# Mutations in a nanobody designed against bacterial glutaredoxin

The target is a bacterial glutaredoxin.

Target sequence: MENLILYYKPTCPYCKKVQRFMGKNGIDIEMRNIDENESIKNELIEKGGKNQVPCLLIEGKAMYESSDIIDYLKENLVK

Starting nanobody (VHH), numbered sequentially along the chain: QLQLQESGPGLVKPSETLSLTCTVSGGSVTSSGYLWGWIRQPPGKGLEWIGHIDSSGRTDYEPSLENRVTISVDTSKNQFSLKLSSVTAADTAVYYCARWEEGIVEEHRGQGTLVTVSS

This is the structural model for those sequences.
Amino acid sequence: MENLILYYKPTCPYCKKVQRFMGKNGIDIEMRNIDENESIKNELIEKGGKNQVPCLLIEGKAMYESSDIIDYLKENLVK
Amino acid sequence: QLQLQESGPGLVKPSETLSLTCTVSGGSVTSSGYLWGWIRQPPGKGLEWIGHIDSSGRTDYEPSLENRVTISVDTSKNQFSLKLSSVTAADTAVYYCARWEEGIVEEHRGQGTLVTVSS
């Protein structure tokens, strides 16, 4: 089972782009809001190396950039 | 140093149009690589993205609002604006104008202005 986590920020339009793609395609993965508390933001920085959203964590490895994330989800989770 | 300042009426009657302007100083609304737009926070709720416009004039809006929202730019005044039509009490919120840049996690926001929808 592939372990996917999306780090996001509610006011980020690039995050919204990813979320709309997921909604359109019925993709439901774990979501972590970096504005909810400092430990989530620190987790993002530790695992990804950057304070940047959106970030898709794929089996513990970070992928940044909304277009790359959408391509990954399209190729791997949309049949 | 970039500054964003909201202006407009604080009270709007139901069914009318909410209209706000954001004045930009320390930067230009025509600069490429930025999104300019609006966020709101209804009482007791979290921040909600409304929409944005880029330097080419392309817009993107929150789907639940897109029928009622228009964001536009006045380059001669270095301003951008929000019009939200057919308002109800649900549109009462603190409204913020904002600038986003990809790769920068924190948007730059104005101080916010309370708009109350009340008869």
């Amino acid at each position: 089972m592939e372990n996917l986590i999306l780090y996001y920020k509610p006011t980020c339009p690039y995050c919204k782009k990813v979320q709309r793609f997921m909604g359109k395609n019925g993709i439901d993965i774990e979501m972590r809001n970096i504005d909810e508390n400092e430990s989530i933001k620190n987790e993002l920085i530790e695992k990804g190396g950057k304070n940047q959203v959106p970030c898709l964590l794929i089996e513990g490895k970070a992928m940044y950039e909304s277009s790359d994330i959408i391509d990954y989800l399209k190729e791997n989770l949309v049949k | 140093q970039l500054q964003l300042q909201e202006s407009g009426p604080g009270l709007v009657k139901p069914s009318e149009t909410l209209s706000l302007t954001c004045t930009v100083s320390g930067g230009s609304v025509t600069s490429s690589g930025y999104l300019w737009g609006w966020i709101r926070q209804p009482p007791g709720k979290g921040l909600e993205w409304i929409g944005h416009i880029d330097s080419s004039g392309r817009t993107d809006y929150e789907p639940s609002l897109e029928n009622r929202v228009t964001i536009s730019v006045d380059t001669s005044k270095n301003q951008f604006s929000l019009k939200l039509s057919s308002v109800t009490a649900a549109d009462t919120a603190v409204y913020y104008c904002a600038r986003w840049e990809e790769g920068i996690v924190e948007e730059h926001r104005g101080q916010g202005t309370l708009v109350t929808v009340s008869s």

All structures and rankings here come from computational prediction, and none reflects a laboratory measurement.

(1) D60->M, in CDR2 of the binder, raises computed binding over the starting design. The aspartate forms a salt bridge with target R20, whereas methionine lies against target K16, K17 and R20. These helix residues carry their charges on long hydrocarbon stems, and covering the stems may be worth more than an exposed ion pair. This candidate becomes the reference, the design on which further mutations are made and judged.

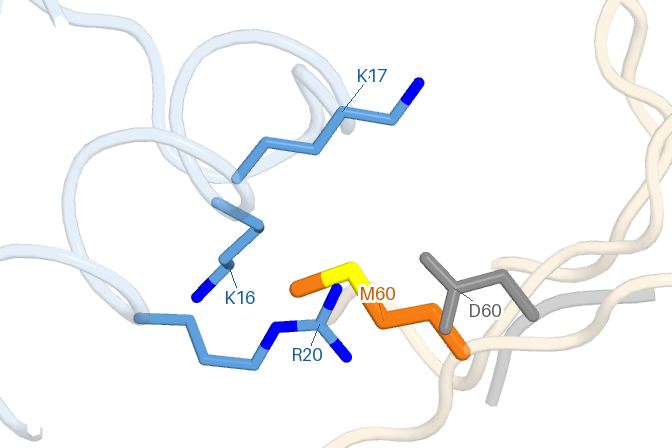
Binder D60->M beside target K16, K17 and R20, with the old side chain gray, the new one orange and target residues blue. Throughout, dashed lines are the polar contacts of just the one model drawn; the discussion ignores those that don't recur across predictions.

(2) M60->Y ranks worse than the reference. Methionine's packing against target K16, K17 and R20 is lost, and tyrosine finds no lasting contact in its place. A rigid ring probably follows this surface less easily than a flexible chain. M60 stays.

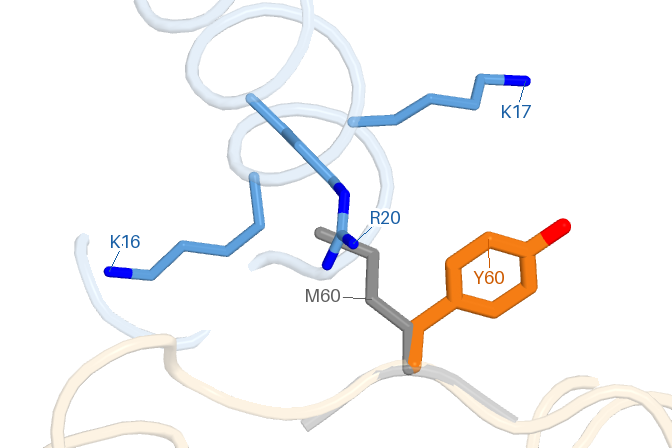
Binder M60->Y with target K16, K17 and R20.

(3) E106->D, in CDR3, leaves computed binding about level. Either acid forms a salt bridge with target K9, which suggests some tolerance in side-chain length. K9 also gains a hydrogen bond to the backbone of binder V105 and a salt bridge with binder E107, without evident benefit. The reference is unchanged.

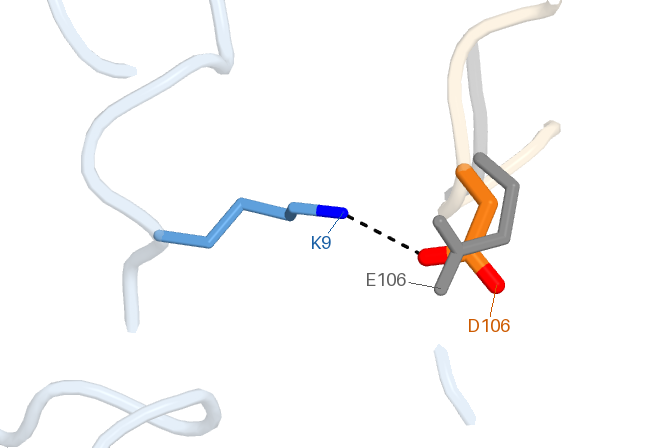
Binder E106->D beside target K9.

(4) G103->T/I104->E/E106->D is a far poorer predicted binder and is dropped. In the reference CDR3, G103 grazes target Q52, I104 has no persistent partner, and E106 pairs with target K9. The candidate cannot be placed reliably on the target, so its contacts are unknown. Since E106->D alone is neutral, suspicion falls on the other two mutations or on the combination.

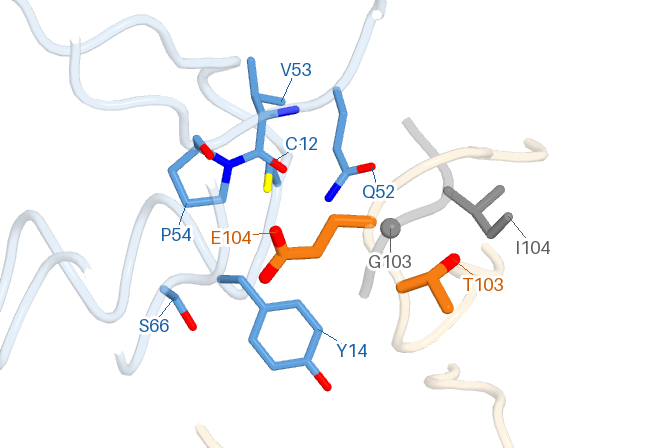
Binder I104->E and G103->T with target C12, Y14, Q52, V53, P54 and S66.

(5) E101->K ranks about the same as the reference. This CDR3 position only brushes target Y14, whether it holds glutamate or lysine, and such a marginal role may explain why reversing the charge matters little. The mutation is not adopted here.

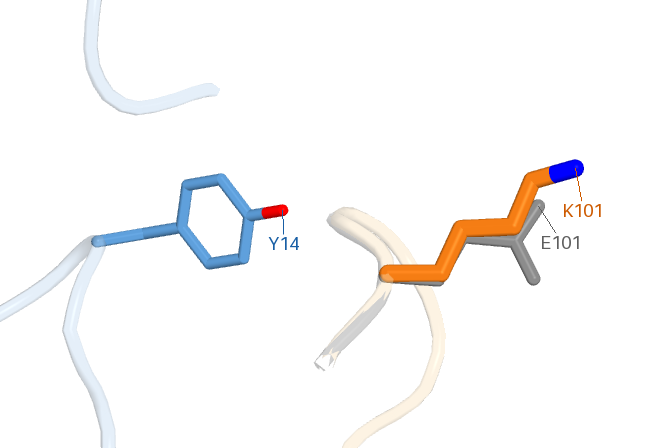
Binder E101->K near target Y14.

(6) With M60->Y/E101->M/E107->R, predicted binding is much weaker. The mutations replace the methionine lying on target K16, K17 and R20, a glutamate skimming target Y14, and the glutamate that hydrogen-bonds to target T11. No dependable pose emerges. M60->Y is already unfavorable alone, and arginine may be repelled by nearby target K9, but the loss cannot be apportioned. The reference stands.

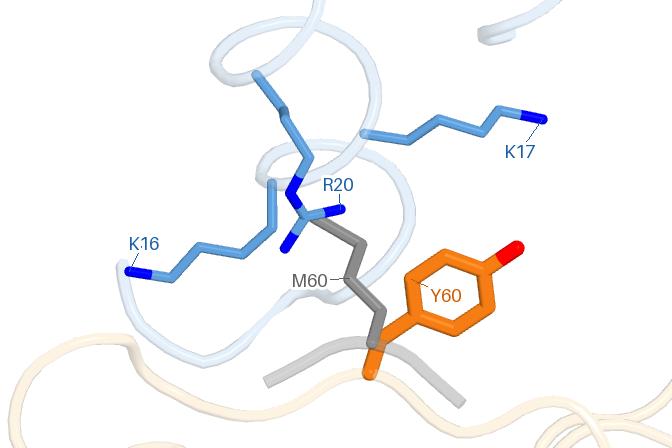
Binder M60->Y shown against target K16, K17 and R20.

(7) L35->F/E102->R/E106->N sends computed binding sharply down. In the reference, L35 of CDR1 rests on target P13 and Y14, E102 of CDR3 hydrogen-bonds to target Y14 and S66, and E106 pairs with target K9. The candidate adds bulk, reverses one charge and removes another, and its placement is too uncertain to show which matters most. None is kept.

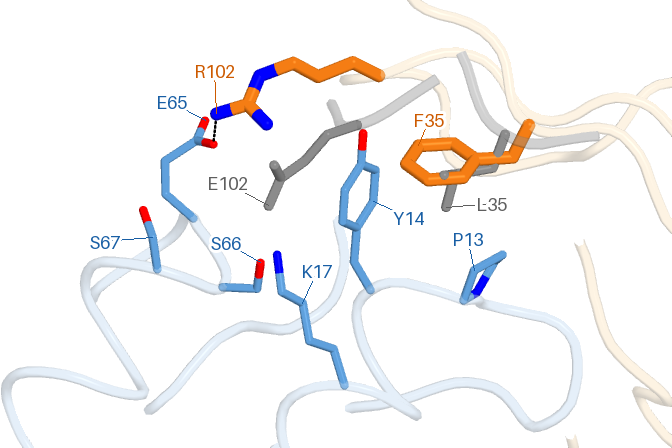
Binder E102->R and L35->F with target P13, Y14, K17, E65, S66 and S67.

(8) S31->A makes no appreciable difference to predicted binding. Neither serine nor alanine at this CDR1 position stays in contact with the target, so the hydroxyl appears to contribute little to the interface. The reference retains S31.

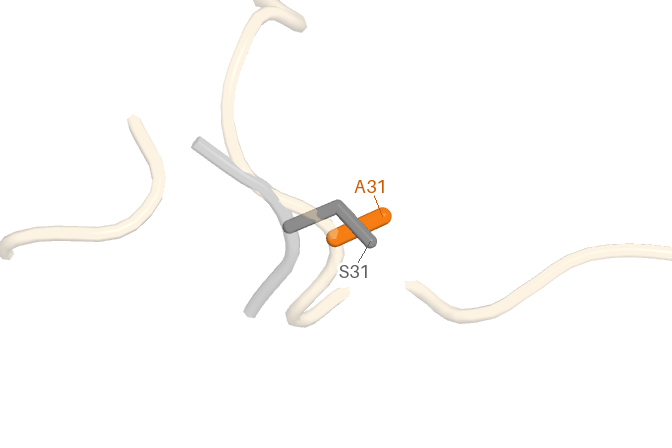
Binder S31->A, with no target residue close enough to be drawn.

(9) H52->F/M60->V/G103->L ranks far worse and is discarded. In the reference, H52 of CDR2 sits against target P13, M60 covers target K16, K17 and R20, and G103 lightly touches target Q52. Phenylalanine lacks histidine's polar atoms, valine has less reach than methionine, and leucine needs more room than glycine. Any of these could disturb the fit, but no trustworthy pose is available to distinguish them.

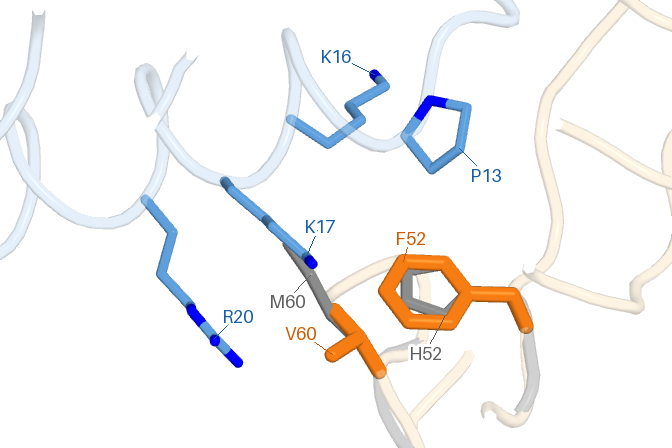
Binder M60->V and H52->F, laid onto the reference pose, with target P13, K16, K17 and R20.

(10) E102->V makes predicted binding far weaker. The glutamate packs against target Y14, hydrogen-bonds to it through the binder backbone, and also bonds to the side chain and backbone of target S66. Valine keeps only the Y14 packing. It removes a like-charge approach to target E65, but the lost hydrogen bonds apparently outweigh that relief. E102 is retained.

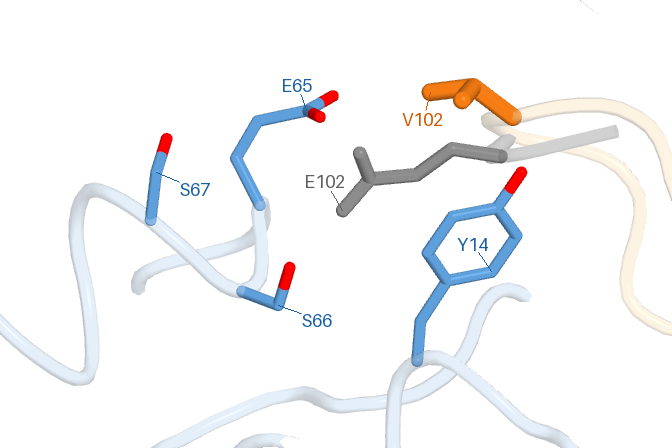
Binder E102->V with target Y14, E65, S66 and S67.

(11) E102->D gives a poorer predicted binder. Aspartate preserves the packing and backbone hydrogen bond with target Y14 and remains close to target E65, but it loses the bonds to target S66, probably because it is one methylene shorter. Elsewhere, binder E107 gains a salt bridge with target K9, while binder E106 approaches the like charge of target D35. Both substitutions at 102 lose S66, pointing to a need for reach as well as polarity. The reference keeps glutamate.

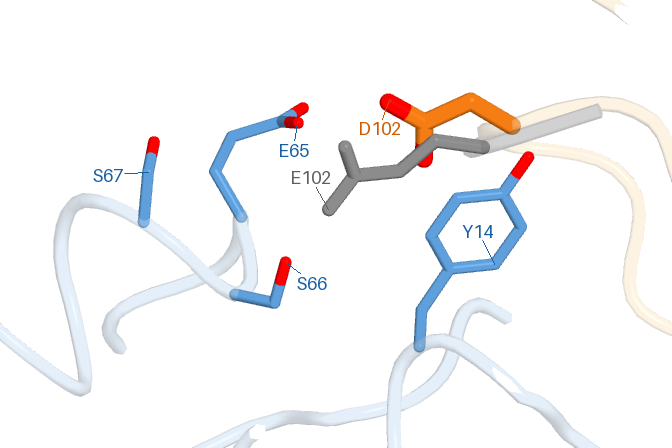
Binder E102->D with target Y14, E65, S66 and S67.

(12) M60->E lowers computed binding. Glutamate exchanges the packing across target K16, K17 and R20 for a salt bridge with R20, as the starting aspartate had. Both acids thus rank below methionine, suggesting that this patch, despite its positive charge, is better served by flexible nonpolar contact. M60 remains.

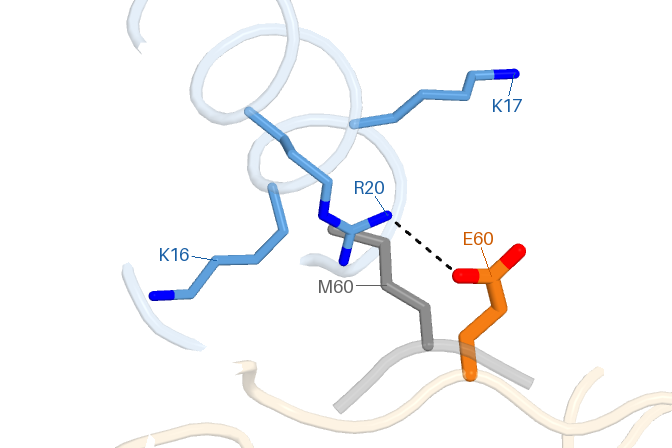
Binder M60->E beside target K16, K17 and R20.

(13) G33->E/E101->K/E106->D ranks better and becomes the reference. Binder positions 33, in CDR1, and 101 only skim target Y14 before and after. D106 maintains the salt bridge to target K9, and binder E107 gains one. That gain also occurs in candidate 3 without benefit, so the contacts do not explain the improvement. E101->K and E106->D are each neutral alone, but G33->E is not tested separately, leaving its own effect indistinguishable from a joint one.

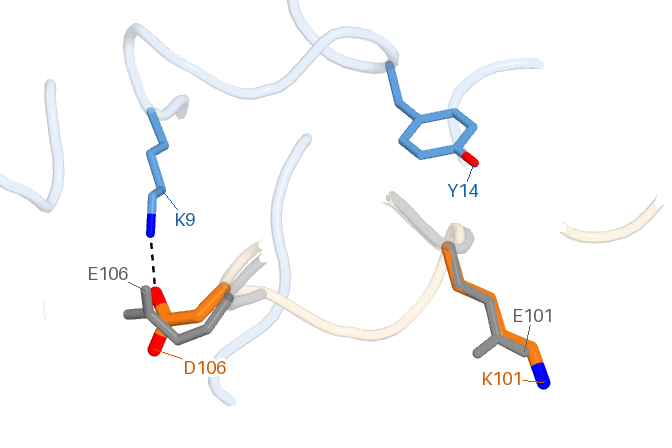
Binder E106->D and E101->K with target K9 and Y14.

(14) For L35->W/H52->F/V105->Y, computed binding goes down steeply. In the reference, binder L35 meets target P13 and Y14, H52 also meets P13, and V105 lies against target N51. Larger aromatic side chains may crowd these sites, although the candidate has no well-defined pose in which to check this. H52->F also appears in candidate 9, but never alone. All three mutations are set aside.

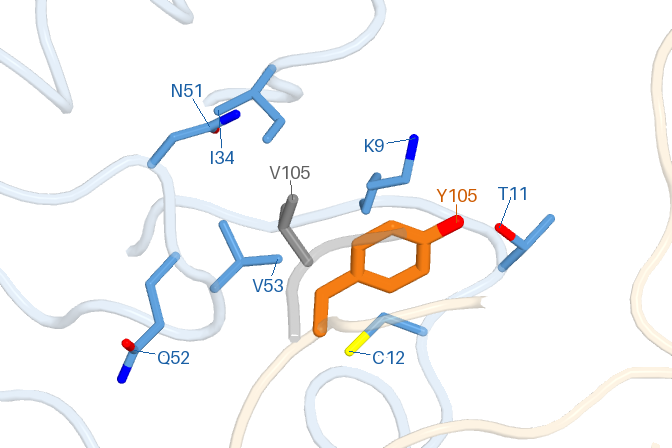
Binder V105->Y with target K9, T11, C12, I34, N51, Q52 and V53.

(15) E107->H weakens predicted binding. The CDR3 glutamate forms a salt bridge with target K9 and a hydrogen bond with target T11, whereas histidine makes only glancing contact with either. A mostly uncharged ring is presumably a poor substitute for a carboxylate serving both an amine and a hydroxyl. E107 stays.

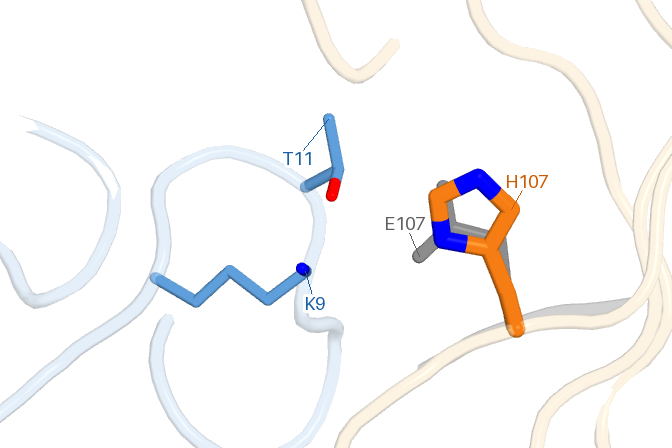
Binder E107->H beside target K9 and T11.

(16) G103->T yields a better predicted binder and is carried forward. Glycine grazes target Q52, and threonine grazes both Q52 and target E65, a difference too small to explain the gain. Threonine might restrict the flexibility of CDR3. The result makes I104->E the likelier source of the loss in candidate 4, although that mutation is not isolated and the backgrounds differ.

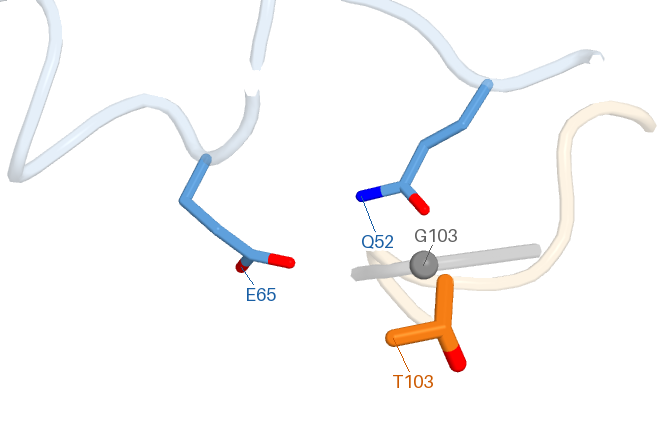
Binder G103->T near target Q52 and E65.

Candidate 16 is the best design overall. It carries G33->E/D60->M/E101->K/G103->T/E106->D, ranks far better than the starting nanobody, and has a confidently predicted interface.

Final sequence: QLQLQESGPGLVKPSETLSLTCTVSGGSVTSSEYLWGWIRQPPGKGLEWIGHIDSSGRTMYEPSLENRVTISVDTSKNQFSLKLSSVTAADTAVYYCARWKETIVDEHRGQGTLVTVSS

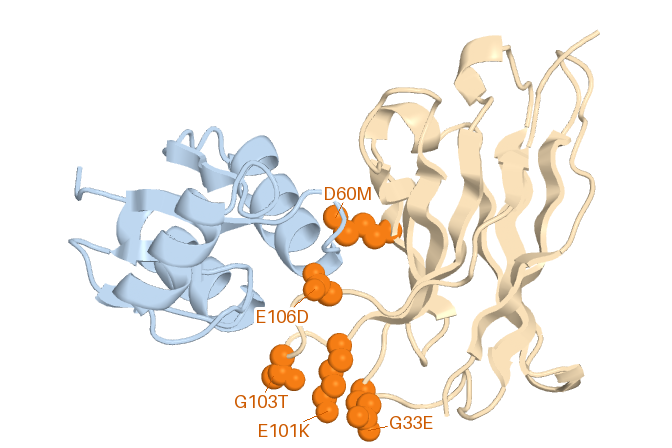
The final complex, with the target pale blue, the binder pale orange and side chains that differ from the start as orange spheres.

The predictions favor a binder that packs around target T11, P13 and Y14. Binder L35, H52 and W100 do this together with framework I39, L47 and W49, and W100 also hydrogen-bonds to the T11 backbone. Nearby, binder V105 rests on target N51 and Q52. Along target K16, K17 and R20, the preferred residue at binder position 60 is the long, flexible, nonpolar methionine, while binder E62 supplies a salt bridge to K16.

In CDR3, the predictions favor glutamate at 102, long enough to hydrogen-bond to target S66, and glutamate at 107 to engage target K9 and T11. Either acid at 106 pairs with K9, and threonine is preferred to glycine at 103. They disfavor an acid or tyrosine at 60, a shorter or nonpolar residue at 102, and histidine at 107. Combinations that enlarge the binder residues around target P13, or that include an acid at binder 104, also fare badly, though those mutations are judged only in groups.